# Mutating a minibinder against a Prevotella YD repeat protein

A tyrosine on one strand of the target offers a binder both a ring to lean on and a hydroxyl for hydrogen bonding. It belongs to a YD repeat-containing protein from Prevotella sp. ne3005, paired here with a three-helix minibinder of 70 residues. Every structure and effect described comes from a computed prediction of the interface, not from measurement.

Target sequence: MEMKKVFMTWVLLAVVGSGMAQKKYHDMEVNEVKGPVKSVTMKNWGKPIVTYISPEGKMECEKMSDAVYDENGYLQSIVTQIGGKRTITHTTFIWENGRVKTQIATRKNKKVITNNVYDDRGILVRQIIETDGNEVTYDFYDIQLDDHGNWTSRKTKVAGIEIIYPRTIQYY

Starting binder sequence: MTTYFQKKTKGMKSPEIHKLAVKLDKIADEMKRLAFYANGGGSWDLNLLMVKVSALAKKLDRLIKKEKGE

Co-folded model of the target and the binder:
Amino acid sequence: MEMKKVFMTWVLLAVVGSGMAQKKYHDMEVNEVKGPVKSVTMKNWGKPIVTYISPEGKMECEKMSDAVYDENGYLQSIVTQIGGKRTITHTTFIWENGRVKTQIATRKNKKVITNNVYDDRGILVRQIIETDGNEVTYDFYDIQLDDHGNWTSRKTKVAGIEIIYPRTIQYY
Amino acid sequence: MTTYFQKKTKGMKSPEIHKLAVKLDKIADEMKRLAFYANGGGSWDLNLLMVKVSALAKKLDRLIKKEKGE
């Protein structure tokens, strides 16, 4: 009786520790994924770009550096470099209700502000982009979800041009 | 290869219209390529081109209307 009680306590603590412990980091939300995501791969003609997400919710990608987090593990800023030194970009993040509301990305003396609109499922459905006093709103449609409810393909249209956003998600 | 704006301007006489149409199609191709960097809220480059293509497409429409209205 006491041995079963002790065993049940350890099993419950292990489940609570792994299942109920909040992730230390929230970079899954930055990548618009949920569930036991191991990596997100963006591919086109060239070499694929892979973002790994640790069990603690922290992302790692070859193109990223200098991540700054608040005391609750929410990403506040990051540096990206997708090419040469002229592509170095500093992005700051504004969070609302556990999601990224706004990204402010600066390259040299130019700023691009992106405001995100989510539906009641938490799917990004609209972005409002502002730079140099100009603003564009575009909607995502034909959003394909996998069995975990994460998008693997989405489309937008701007000035008559359709853009397709494919990605692959690997799970633990 | 995107040819959307070049097709839209086929038969126009103005060299400025055709130069702009080619430029717009090249920007569209770059946006399609950059979509792979738009994970989690987009990339700086893609988002900038979204704004730029919108402004240049409006300019193209004004030039088309001017040639047709004359």

That tyrosine, Tyr138, initially meets Asn47 and Met50 on the binder's helix 3. Each design below adds mutations to the incumbent, the best binder so far.

1. The first design has tyrosine in place of Phe5 in helix 1 and phenylalanine in place of Ser54 in helix 3. Phe5 rests on target Ile161, while Ser54 grazes target Val136, Val158 and Ala159. In silico, affinity declines relative to the incumbent, which stays. Tyr5 adds a hydrogen bond to the backbone of target Ala159 and Phe54 covers the serine's neighbours, but binder Val53 loses target Val158. The added bulk may displace existing packing.

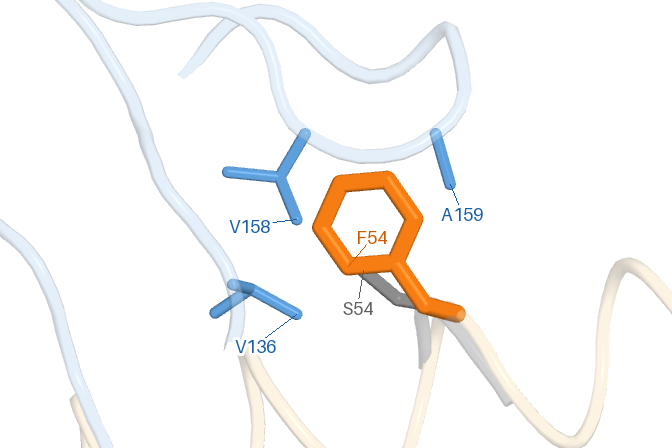
Phenylalanine in place of Ser54, with the old side chain gray, the new one orange, and target Val136, Val158 and Ala159 blue. Only one of the repeated predictions is pictured each time, with dashes for its possible hydrogen bonds; a bond that most other predictions lack is treated as absent in the text.

2. Helix 2 takes tyrosine in place of Ala28, which touches target Ile161, and isoleucine in place of Phe36, which spans target Met42, Lys43, Asn44 and Pro166. The pair is a predicted loss for binding and is dropped. Tyr28 gains a hydrogen bond to the backbone of target Glu162, but Ile36 keeps only Asn44. Either the large ring or a beta-branched side chain, generally awkward in helices, could be responsible.

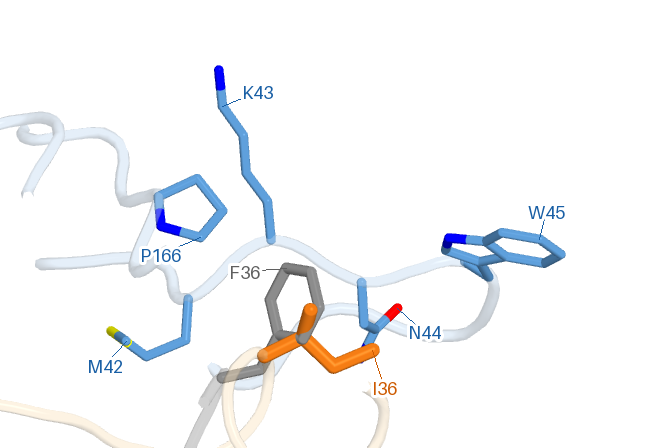
Isoleucine in place of Phe36, near target Met42, Lys43, Asn44 and Pro166.

3. Helix 3 receives histidine in place of Val51 and tryptophan in place of Val53. Val51 sits against target Ile129, Thr131 and Val136, and Val53 against target Val158. Incorporating both is predicted to reduce affinity sharply, so the valines stay. The binder cannot be placed reliably, leaving no contacts to interpret, though larger side chains may simply lack room here.

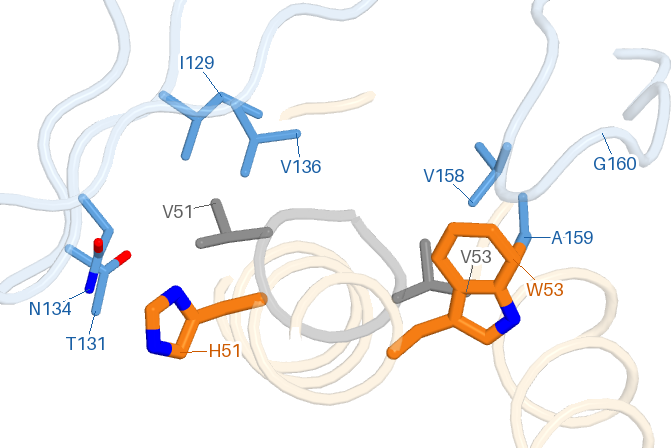
Histidine in place of Val51 and tryptophan in place of Val53, with target Ile129, Val136 and Val158.

4. This design puts glutamate in place of Lys32 and lysine in place of Arg33, both in helix 2. Lys32 brushes target Ile161, Glu162 and Ile163, and the Arg33 backbone hydrogen-bonds to target Asn44. Computed affinity falls below the incumbent's. Lys33 makes backbone hydrogen bonds with target Trp45 and Gly46, but binder Met31 and Tyr37 lose target Val158 and Ile49, respectively. That lost packing, or repulsion between Glu32 and target Glu162, may outweigh the new bonds.

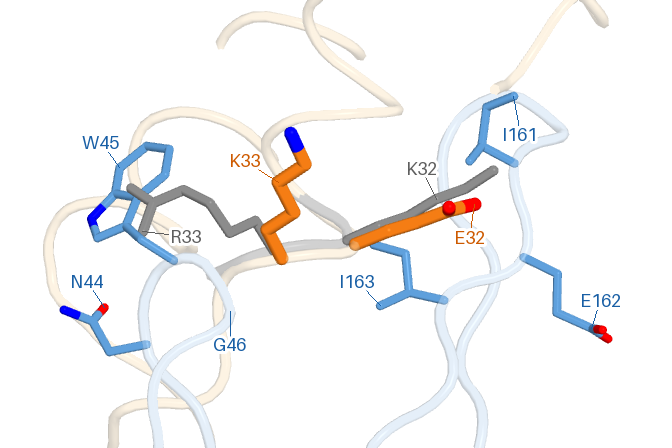
Glutamate in place of Lys32 and lysine in place of Arg33, with target Asn44, Trp45 and Glu162.

5. Aspartate goes in place of Phe36, whose ring covers target Met42 through Asn44 and Pro166, and asparagine in place of Gly40, a loop residue skimming target Val30, Glu32 and Gln103. The combination is binding-neutral in the prediction and is not kept. Asp36 hydrogen-bonds to target Asn44, and Asn40 to target Thr51. These polar contacts may offset the missing ring, or the ring may contribute little.

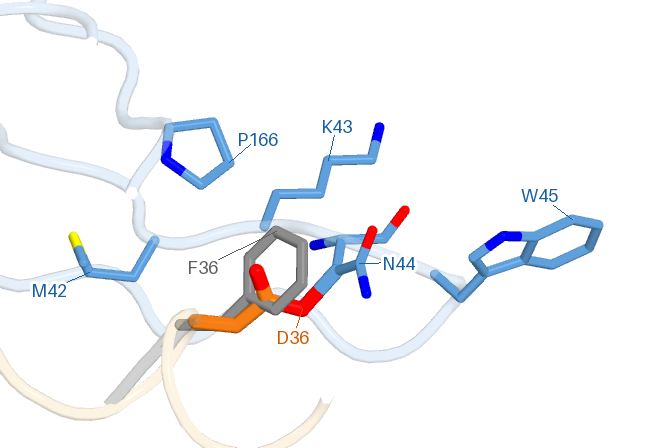
Aspartate in place of Phe36, beside target Lys43, Asn44 and Pro166.

6. Helix 3 takes phenylalanine in place of Trp44 and alanine in place of Leu48. Trp44 lies among target Thr89, Ala105, Arg107, Lys110 and Val112, hydrogen-bonding to the Ala105 backbone, while Leu48 leans on target Lys110. Incorporating the pair is expected to boost affinity, and this design becomes the incumbent. Phe44 gives up the hydrogen bond but keeps the packing and adds target Thr106. Ala48 makes little contact, and binder Met50 reaches target Ile163. Smaller side chains may let the helix settle better, though neither mutation is tested alone.

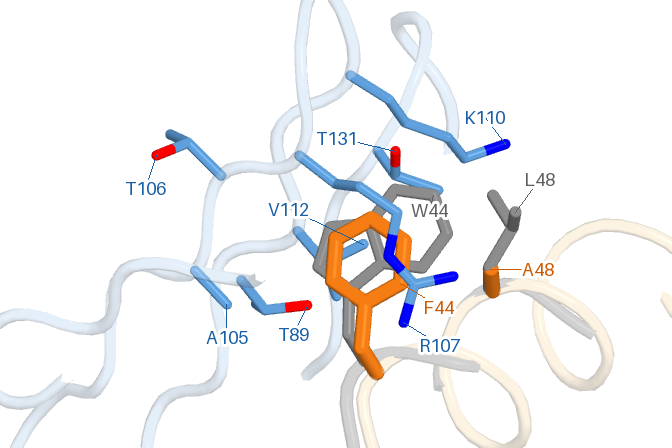
Phenylalanine in place of Trp44 and alanine in place of Leu48, with target Ala105, Arg107, Lys110 and Val112.

7. Leucine goes in place of both Phe5, which contacts target Ile161, and Val51, which now contacts target Ile129, Thr131, Asn134 and Val136. In silico, affinity drops far below the incumbent's. No trustworthy arrangement of the complex emerges. As design 3 also replaces Val51, a tight fit there is plausible, but a second mutation clouds each case.

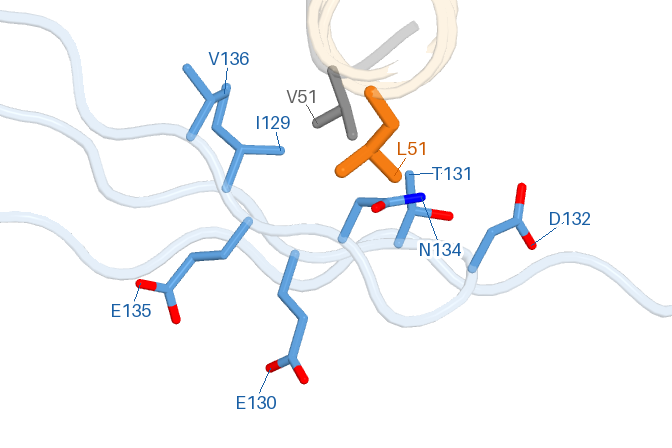
Leucine in place of Val51, laid onto the earlier design's pose, with target Ile129, Thr131, Asn134 and Val136.

8. This design has lysine in place of Phe36 and valine in place of Gly41 in the loop. Phe36 touches target Lys43, Asn44 and Pro166 and shares a backbone hydrogen bond with Lys43, while the Gly41 backbone bonds to target Glu32 and Gln127. The pair is a predicted gain for binding, and both carry forward. Lys36 lies against target Trp45 and Pro166, and Val41 against target Met64, Thr80 and Phe93. Covering this largely nonpolar patch may repay the lost hydrogen bonds, although the lysine could also contribute.

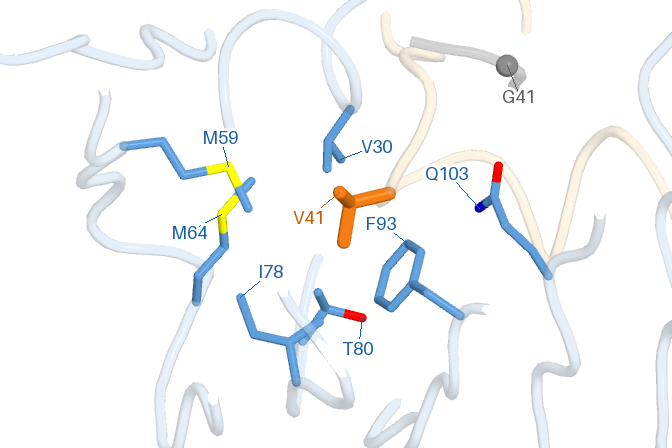
Valine in place of Gly41, with the old binder laid onto the new pose, near target Met64, Thr80 and Phe93.

9. Helix 3 receives leucine in place of Ala48, which grazes target Lys110, Val112 and Thr131, and methionine in place of Ala55, which just reaches target Asn134. Incorporating them is predicted to leave affinity about the same, so the alanines stay. Leu48 meets target Val112 and Thr131, and Met55 gains target Asn134 as binder Val51 loses it. The new packing may partly just replace the old.

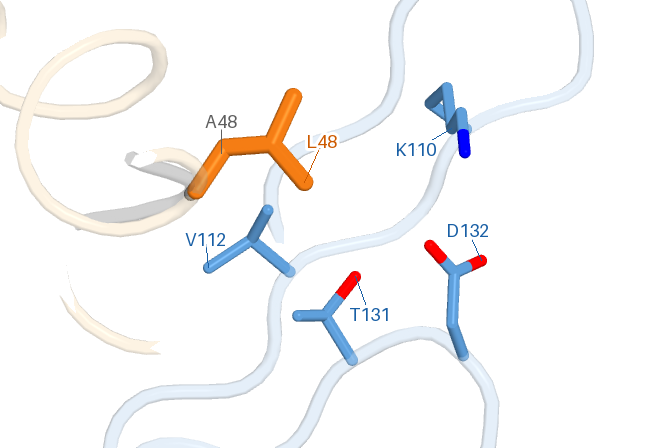
Leucine in place of Ala48, facing target Lys110, Val112 and Thr131.

10. Threonine goes in place of Ala28, which rests on target Ile161, and tryptophan in place of Ala57, a helix 3 residue that scarcely meets target Ala159. Computed affinity is on par with the incumbent's, and neither is kept. Thr28 retains target Ile161 and Trp57 lies on target Ala159, while contacts elsewhere are both gained and lost. An alanine in a target loop probably gives a large ring little surface to bury.

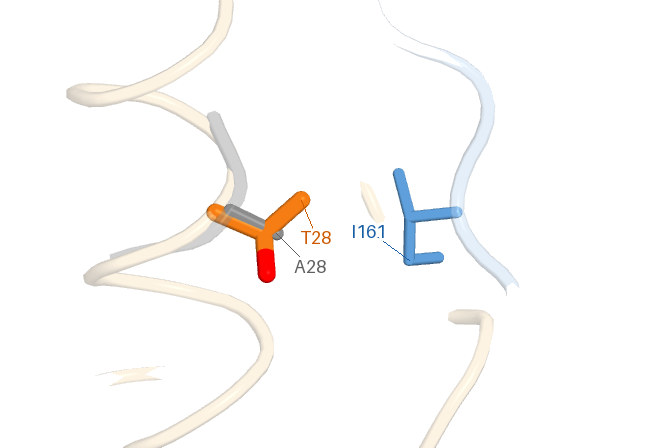
Threonine in place of Ala28, next to target Ile161.

11. A single mutation puts phenylalanine in place of Gly42, a loop residue that only brushes target Ile82. It is a predicted gain for binding and joins the incumbent. The ring settles among target Met42, Ile49, Cys61, Lys63, Met64, Thr80 and Ile82. Binder Tyr37 also reaches Ile82, and binder Lys36 gains a backbone hydrogen bond with target Lys43. Here the credit belongs to one mutation, most likely because it fills a hydrophobic pocket that glycine leaves empty.

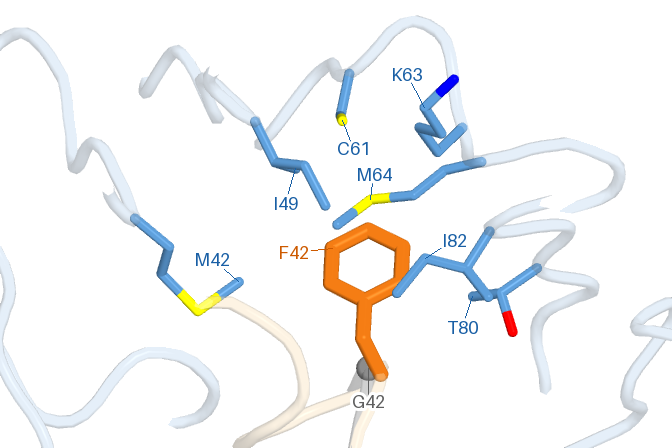
Phenylalanine in place of Gly42, among target Met42, Ile49, Cys61, Met64 and Ile82.

12. This design has valine in place of Lys36, which contacts target Pro166 and the Lys43 backbone, and tyrosine in place of Phe44, which sits among target Thr89, Ala105, Thr106, Arg107, Lys110 and Val112. Incorporating both is expected to reduce affinity, so the incumbent stands. Val36 touches target Lys43, Asn44 and Pro166 without the backbone bond, and Tyr44 loses target Thr106 and Lys110. The extra hydroxyl may shift the ring, though the valine could share the cost.

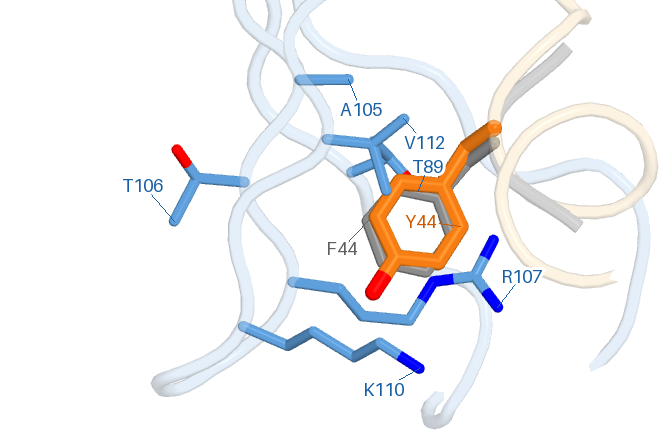
Tyrosine in place of Phe44, with target Thr89, Thr106, Arg107 and Lys110.

13. Tyrosine in place of Phe44, in the same niche around target Ala105, now accompanies asparagine in place of Val41, which rests on target Phe93. In silico, affinity declines relative to the incumbent. Asn41 trades Phe93 for target Met64 and a hydrogen bond to target Asn31, and Tyr44 again loses target Thr106 and Lys110. The repeated pattern casts suspicion on the tyrosine without isolating it.

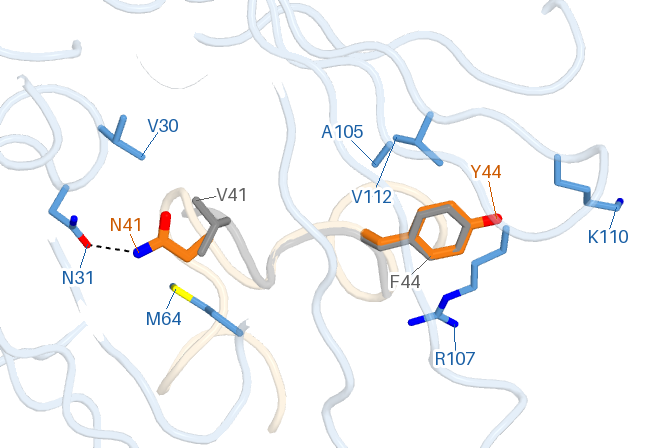
Tyrosine in place of Phe44 and asparagine in place of Val41, with target Asn31, Met64, Ala105 and Arg107.

14. Aspartate goes in place of Ala35 in helix 2, and isoleucine in place of Ala57. Ala35 lightly contacts target Ile163 through Pro166, and Ala57 grazes target Ala159. The pair is a large predicted loss for binding and is discarded. Ile57 meets Ala159, but Asp35 only skims target Met42 and Asn44, and the binder's backbone bonds from Lys36 and Val51 disappear. An unpartnered charge beside a nonpolar strand is a likely cause, since shedding its water is costly.

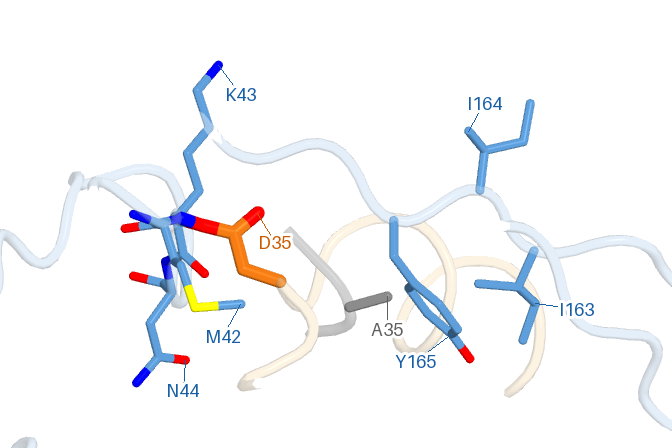
Aspartate in place of Ala35, near target Met42, Asn44, Ile163 and Tyr165.

15. This design puts tyrosine in place of Met31 in helix 2 and aspartate in place of Asn47 in helix 3. Met31 nestles against target Val158, Ile161 and Ile163, while Asn47 hydrogen-bonds to target Thr114 and touches target Ile129. Incorporating both is predicted to reduce affinity greatly, and neither is kept. Tyr31 loses Ile161 and Asp47 keeps the asparagine's partners, so the contacts hardly explain so large a drop. Burying a charge near target Ile129 is one possible cost.

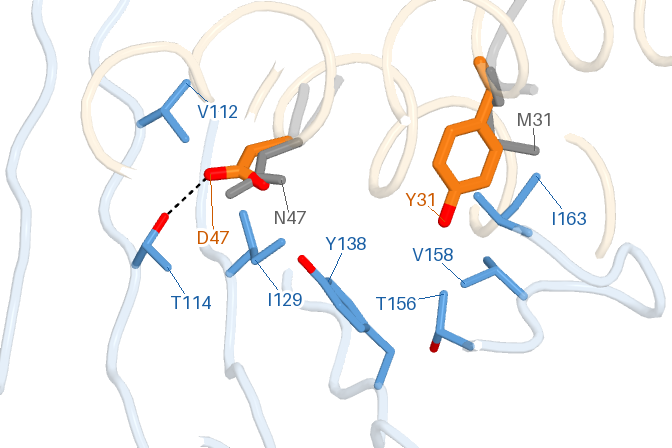
Tyrosine in place of Met31 and aspartate in place of Asn47, with target Thr114, Ile129, Val158 and Ile163.

16. Helix 3 takes tryptophan in place of Met50, which lies on target Tyr138 and Val158, and aspartate in place of Val53, which also lies on Val158. Modelled affinity falls far short of the incumbent's. Trp50 spreads onto target Ile129, Phe140 and Tyr165, but Asp53 hardly reaches the target, and binder Val51 loses its backbone bond to Tyr138. The ring may wedge the surfaces apart, and a carboxylate probably suits Val158 poorly.

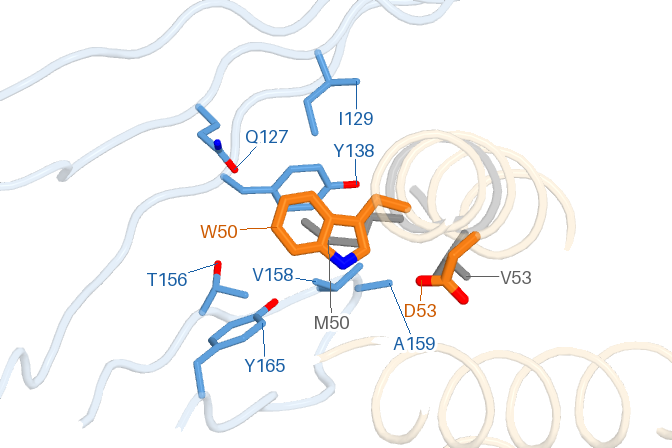
Tryptophan in place of Met50 and aspartate in place of Val53, with target Ile129, Tyr138, Val158 and Tyr165.

17. Isoleucine goes in place of Tyr4, which covers target Gly160 and Ile161 from helix 1, and threonine in place of Val41, beside target Phe93. Together they are a computed loss for binding and are dropped. Ile4 keeps only Ile161, while Thr41 still meets Phe93. Threonine resembles valine in shape, so the cost may lie in its polar hydroxyl or in the missing ring at position 4.

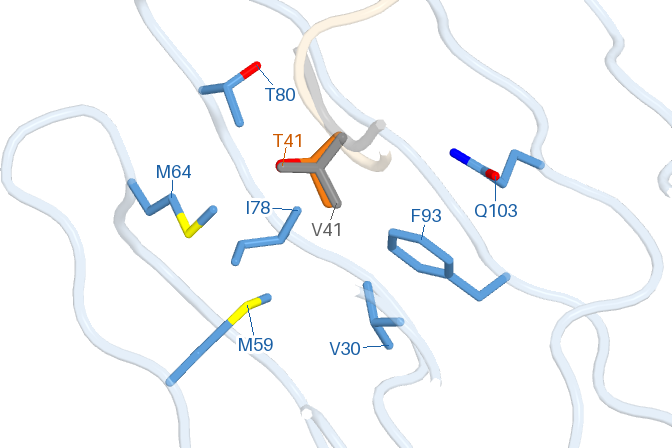
Threonine in place of Val41, near target Met64, Thr80 and Phe93.

18. This design has glycine in place of Lys36, which contacts target Pro166 and the Lys43 backbone, and glutamate in place of Asp61, a helix 3 residue with no lasting target contact. Incorporating them is not expected to alter affinity appreciably, and the incumbent stays. Gly36 makes only glancing contact and Glu61 finds no steady partner. New hydrogen bonds from binder Asn39 to target Asn31 and Arg167 may compensate, or the lysine may matter little.

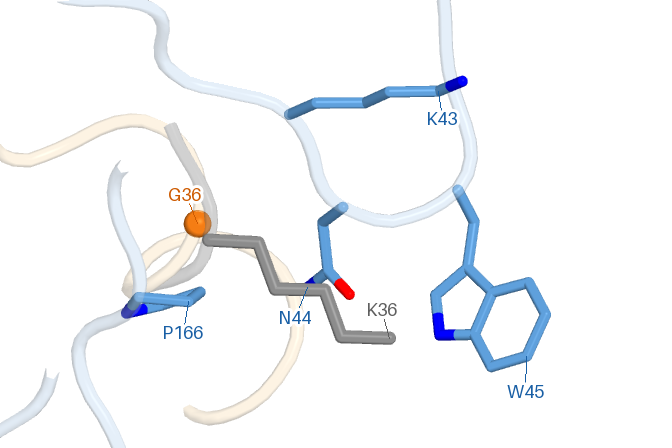
Glycine in place of Lys36, beside target Lys43, Asn44 and Pro166.

The best binder overall is design 11, predicted to bind far better than the start, with a confidently modelled interface. It carries lysine in place of Phe36, valine in place of Gly41, phenylalanine in place of both Gly42 and Trp44, and alanine in place of Leu48.

Final binder sequence: MTTYFQKKTKGMKSPEIHKLAVKLDKIADEMKRLAKYANGVFSFDLNALMVKVSALAKKLDRLIKKEKGE

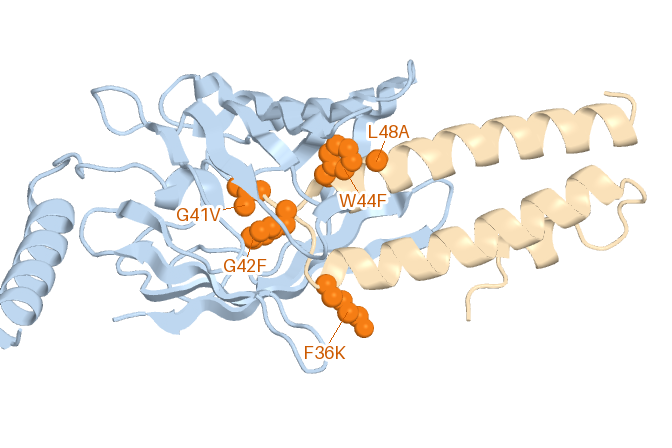
The whole final complex, with the target pale blue, the binder pale orange, and side chains that differ from the start as orange spheres.

The predictions favor a binder whose loop covers the target's hydrophobic surface. The clearest case is phenylalanine at binder position 42, in the pocket around target Ile49, Met64 and Ile82. The other preferences rest on paired mutations and are less certain: valine at 41 against target Phe93, and phenylalanine rather than tryptophan or tyrosine at 44, near target Ala105 and Val112.

They also favor keeping binder Asn47 neutral and bonded to target Thr114, and binder Met31, Met50, Val51 and Val53 nonpolar and moderate in size over target Ile129, Tyr138 and Val158. The binder's Tyr4 and Phe5 are best left against target Ile161, while its positions 36 and 48 appear more tolerant. The changes to avoid are those seen in the largest predicted losses: aspartate at binder position 35, 47 or 53, and added bulk at 31, 50, 51 or 53, even when it brings new contacts.